# Reshaping a minibinder against a fungal thioesterase domain protein

The target was a thioesterase domain-containing protein from the Eurotiales. Its site combined a helical surface with loops rich in proline and other nonpolar residues.

Target sequence: MSAHDTRENHRQRRSRGPSRPRSAGAAITLEKPFSMSHFYPVSFLTNIMSEYTIKPPARQMDEFEELVYEYTTRMGLGNEEHWDVDARSCNLRFESATRGPPAKVSFLIKVTPALSNYMGNLHGGCAATLVDVLSTTILLGVSEPGKFALGGVSRNLKLTYLRPVPTGTEARIVCELIHVGKRLALMRAEIQKAETGDVCVVGEHEKANTDPEINQRI

Starting binder, 66 residues in three helices: GIIEFLEEMAQIALRSARPDLYIHVLMRDVKRAAERTGDPEKKRALEEYYEKLAEILARLEEERRR

Binder helix 1 lay across target P145, L150 and P212, while helix 2 covered target Y71, R74, M75 and L140. All structures and outcomes here were predicted, and none was tested experimentally.

## Round 1: F5L+D20E+D29H

Binder F5 rested on target P145, G146 and P212 through I214. D20 grazed target R74, and D29 lay against target P145. Relative to the running best, here the starting design, these replacements strengthened the predicted association and were carried forward.

L5 kept target P145, P212 and I214, and E20 still only grazed R74. H29 hydrogen-bonded to target S143 and leaned on E144 and P145. The binder shifted, bringing its M9 against target A149 and D211 but costing its R28 several hydrogen bonds. Histidine plausibly suited the acidic neighborhood of E144 better than aspartate, though its effect was not isolated.

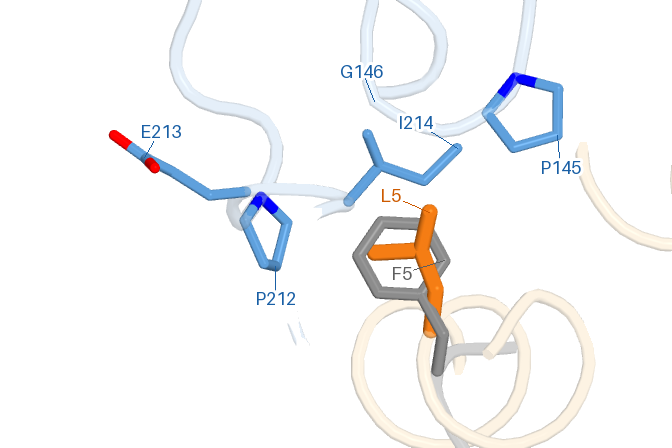
F5L beside target P145, P212 and I214, with the old side chain gray, the new one orange and target residues blue. Dashes in these pictures mark polar contacts in a single prediction; the text follows the consensus of the predictions, so the two can differ.

## Round 2: A13N+K31N+E63R

Binder A13, K31 and E63 lightly touched target L150, H38 and R22, respectively. What these replacements did, basically, was sharply reduce predicted binding, and they were dropped.

N13 still brushed target L150, N31 grazed target G17, and R63 had no lasting partner. A polar side chain beside L150 may have been unwelcome, but such marginal contacts hardly explained the loss.

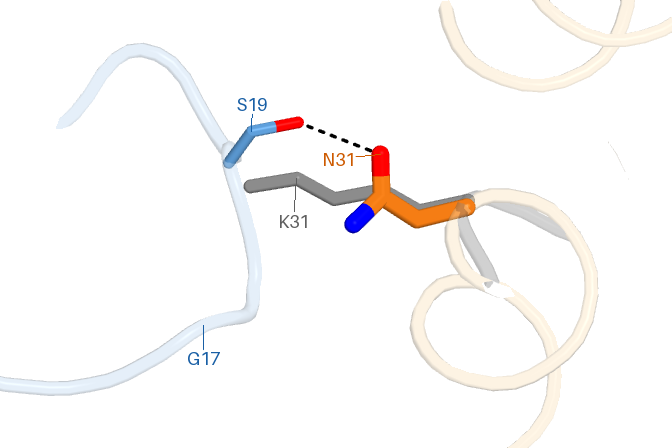
K31N with target G17 and S19.

## Round 3: A13T+E51Y+A58S

Binder A13 bordered target L150, while E51 and A58 in helix 3 had no regular target contact. Set against the running best, the variant's computed binding was inferior, so it was discarded.

The new side chains gained nothing, and binder M9, R18 and H24 lost packing against target D211, M75 and E70, respectively. Threonine and serine favor helices less than alanine, which could have unsettled the scaffold.

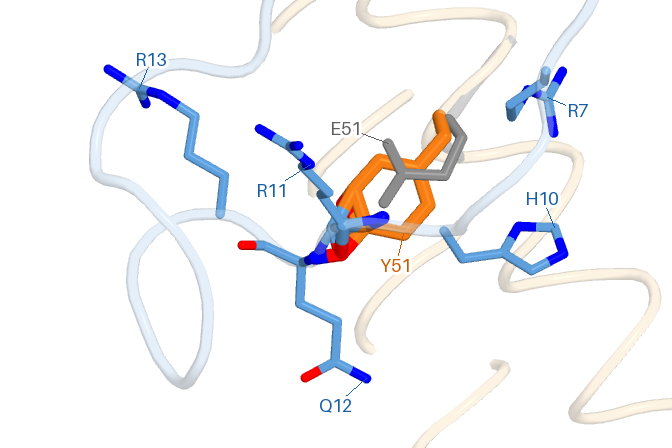
E51Y with target R7, H10 and R11.

## Round 4: E51L+E62D

Neither of these helix 3 glutamates engaged the target. There was reason to expect that the pair made binding neither stronger nor weaker, and the running best stood. L51 and D62 likewise stayed out of the interface, which probably explained the tolerance.

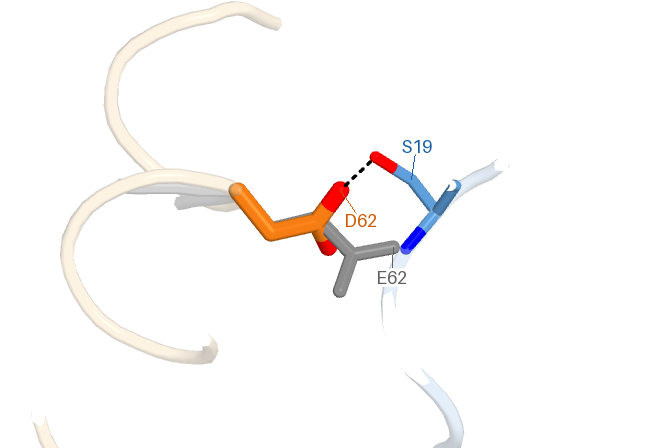
E62D with target S19.

## Round 5: E4A+E51R+E55D

Binder E4 in helix 1 and E51 and E55 in helix 3 all lacked steady target partners. Assuming the binder acquired these replacements, the complex was predicted to be about as stable as before. None found a partner, and none was kept. Charge at these positions seemed to matter little.

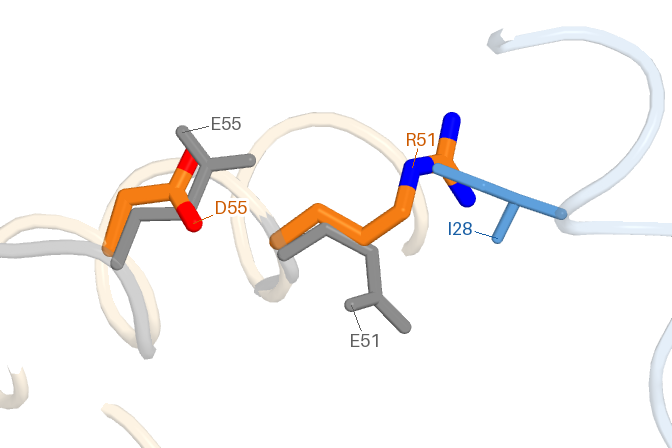
E51R+E55D with target I28.

## Round 6: R18A+Y22F+H24P

Binder R18, in the loop before helix 2, hydrogen-bonded to the backbone of target M75. Y22 covered target L140, L150 and G151, and H24 met target E70, Y71 and R74. Relative to the running best, the trio greatly weakened the modelled association and was rejected.

A18 lost the target, F22 retained only L150, and P24 only R74. Binder L21 also came away from target Y71 and L140. Proline lacks the backbone NH that a helix uses and may have distorted helix 2, but losing the arginine or the tyrosine hydroxyl could also have contributed.

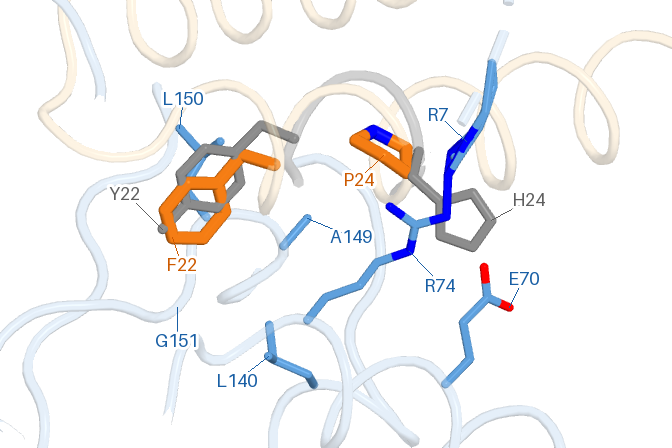
Y22F+H24P with target E70, R74, L140 and L150.

## Round 7: I12R+R15E+A17G

Binder I12 sat against target L150 and P212, R15 had no partner, and A17 skimmed target H82. In essence, these replacements left predicted binding as it was, and they were not adopted.

R12 kept both contacts and hydrogen-bonded to the backbone of target T210. Its long aliphatic stem presumably stood in for isoleucine.

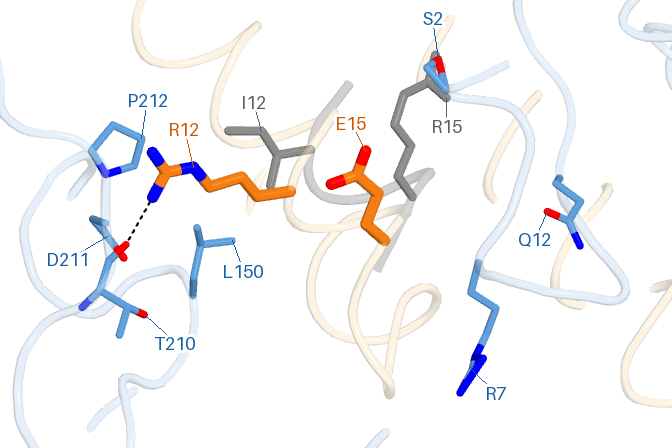
I12R+R15E with target L150, T210 and P212.

## Round 8: G1D+E61Q

Binder G1 was clear of the target, whereas E61 in helix 3 formed a salt bridge with target R74. Compared with the running best, the variant's predicted binding was indistinguishable, and it was set aside.

D1 found no partner and Q61 only brushed R74, suggesting that the bridge was dispensable, as exposed ion pairs often are.

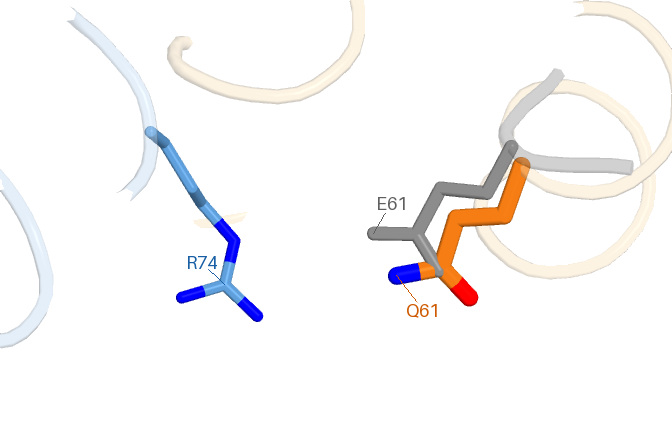
E61Q with target R74.

## Round 9: L5K+E55K+R59Y

Binder L5 lay on target P145, P212 and I214, E55 had no partner, and R59 grazed target R22. Binding was expected to be neither stronger nor weaker, so the running best remained.

K5 only skimmed target E213 and I214, and K55 and Y59 made no lasting contact. Binder I2 and L6 left target P145, but I2 reached target I218 and binder R28 met target Y71, perhaps in compensation.

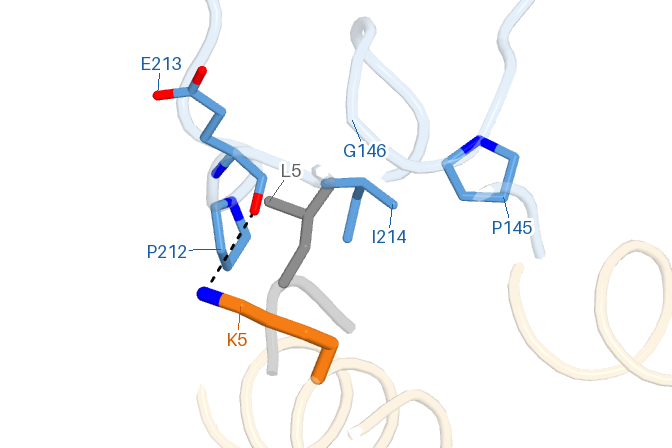
L5K with target P145, E213 and I214.

## Round 10: R15E+A54K

Neither R15 in binder helix 1 nor A54 in helix 3 held the target. With both replaced, the modelled complex was about as stable as before, and neither replacement was retained.

E15 and K54 stayed unengaged. Binder H24 lost its packing against target E70 at no evident cost.

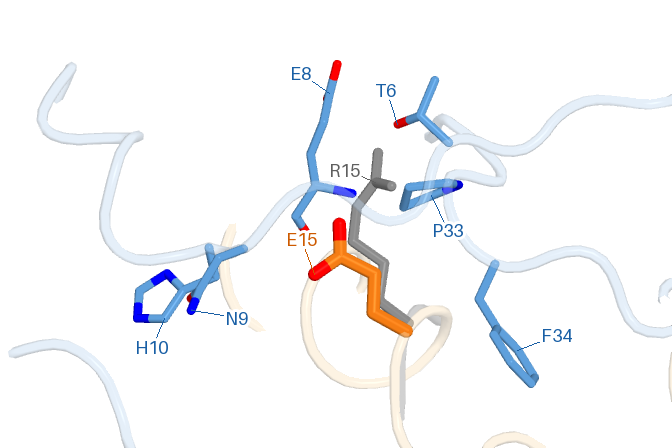
R15E with target E8, N9 and H10.

## Round 11: E8H+E63D

Binder E8 leaned on target P212, and E63 just reached target R22. Relative to the running best, the pair did not appreciably alter the predicted association and was left behind.

H8 kept the proline contact, while D63 had no partner. Covering P212 apparently did not require a negative charge.

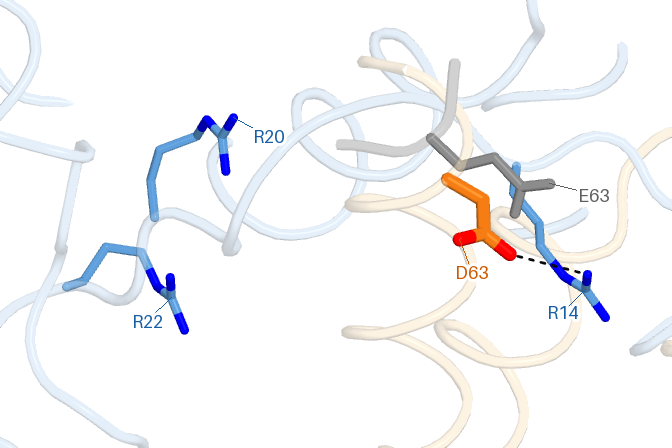
E63D with target R14, R20 and R22.

## Round 12: L5Y+S16N+A54L

Binder L5 spanned target P145, P212 and I214, while S16 and A54 lay outside the interface. What this set did, basically, was leave computed binding as it was, and it was not kept.

Y5 preserved that packing and hydrogen-bonded to the backbone of target G146 and P212; N16 and L54 stayed unengaged. Losses elsewhere, including binder I2 on target P145 and binder M9 on target A149, may have offset the new bonds.

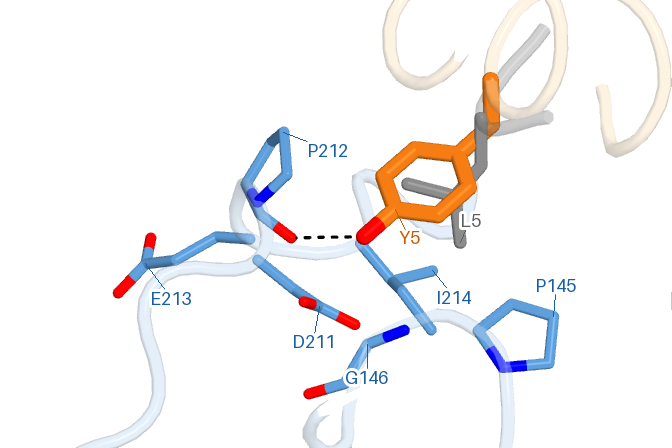
L5Y with target P145, G146, P212 and I214.

## Round 13: L5M+V25L

Binder L5 bridged target P145, P212 and I214, and V25 in helix 2 sat against target Y71 and A149. Set against the running best, the variant's predicted binding was far inferior, and it was dropped.

M5 lost target P212 and L25 lost A149. Binder Y22 left target L140, and binder H29 lost its hydrogen bond to target S143, although new polar contacts formed with target E70 and R74. The bulkier L25 may have displaced helix 2, but M5 could not be excluded as a cause.

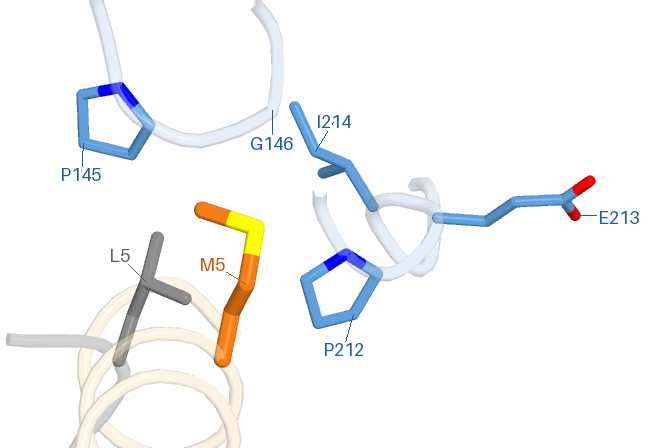
L5M with target P145, P212 and I214.

## Round 14: L5Y+E55D

Binder L5, on target P145, P212 and I214, was replaced along with the unengaged E55. There was reason to expect that this pair made binding much weaker, and it was rejected.

Y5 kept that packing and hydrogen-bonded to target D211 and the G146 backbone, while D55 had no partner. Despite some gains elsewhere, binder L6 and M9 both left target P145, and M9 also left A149. Uncovering that loop may have been costly. Still, each replacement had appeared in a neutral variant, so neither could be blamed alone.

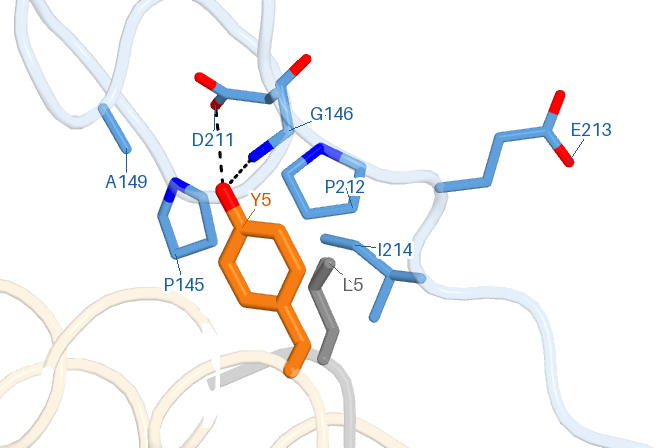
L5Y with target P145, G146, A149 and D211.

## Round 15: H24A+K31R

Binder H24 hydrogen-bonded to target E70 and lay against E70, Y71 and R74, while K31 grazed target H38. Assuming the binder acquired both replacements, the complex was predicted to be more stable, and this became the running best.

A24 touched only target R74, R31 had no steady partner, and binder L57 now reached R74 as well. A small, helix-favoring alanine may have let the binder settle around that arginine, though the two replacements were never separated.

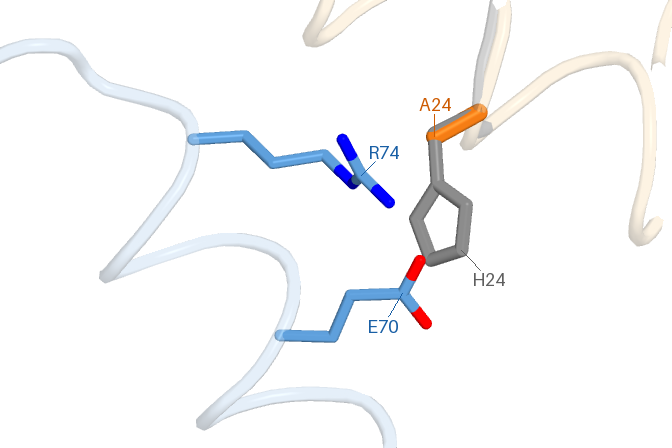
H24A with target E70 and R74.

## Round 16: E8Y+R18I+L21S

Binder E8 rested on target P212, R18 held the backbone of target M75, and L21 nestled among target Y71, R74, M75 and L140. Relative to the running best, these replacements greatly weakened the predicted association and were discarded.

The variant could not be placed reliably on the target, so its contacts were unknown. Putting a small polar serine in a largely nonpolar patch was a plausible cause, as was losing the R18 hydrogen bond.

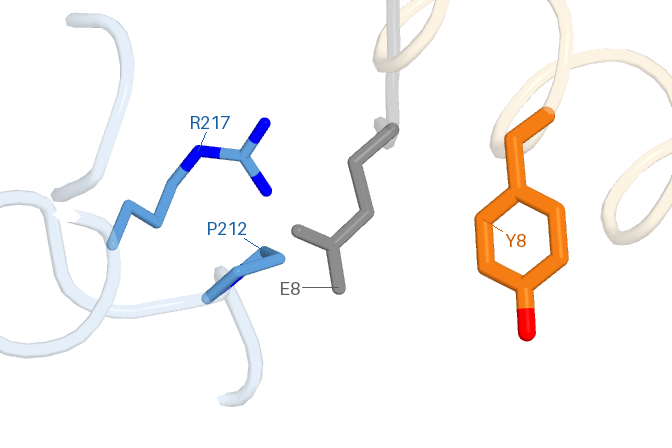
E8Y laid onto the earlier pose, with target P212 and R217.

## The overall best and what the target favored

The best design carried F5L+D20E+H24A+D29H+K31R and was predicted to bind far better than the start. Its confidently modelled interface included salt bridges from binder E20 to target R74 and from binder R32 to target E144.

Final sequence: GIIELLEEMAQIALRSARPELYIAVLMRHVRRAAERTGDPEKKRALEEYYEKLAEILARLEEERRR

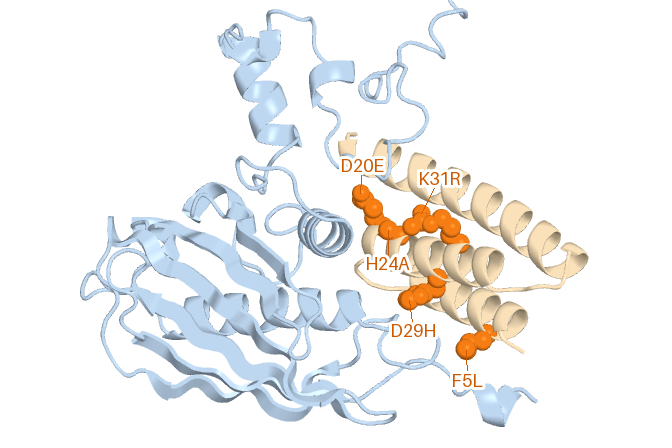
The whole final complex, with the target pale blue, the binder pale orange and side chains that differ from the start as orange spheres.

The predictions favored nonpolar cover for target P145, A149, L150 and P212, supplied in helix 1 by binder I2, L5, L6, M9 and I12. Position 12 also accepted arginine, while the response at position 5 depended on the accompanying replacements. Around helix 2, they favored arginine at 18, leucine at 21, tyrosine at 22, a small alanine at 24, a compact valine at 25 and a hydrogen-bonding histidine at 29, all inferred from combined replacements.

They argued against proline in helix 2, extra bulk at binder position 25, and polar residues at 13 or 21. Changing peripheral charges or adding hydrogen bonds from helix 1 brought no predicted gain; keeping both helices seated on the target's nonpolar surface appeared to matter more.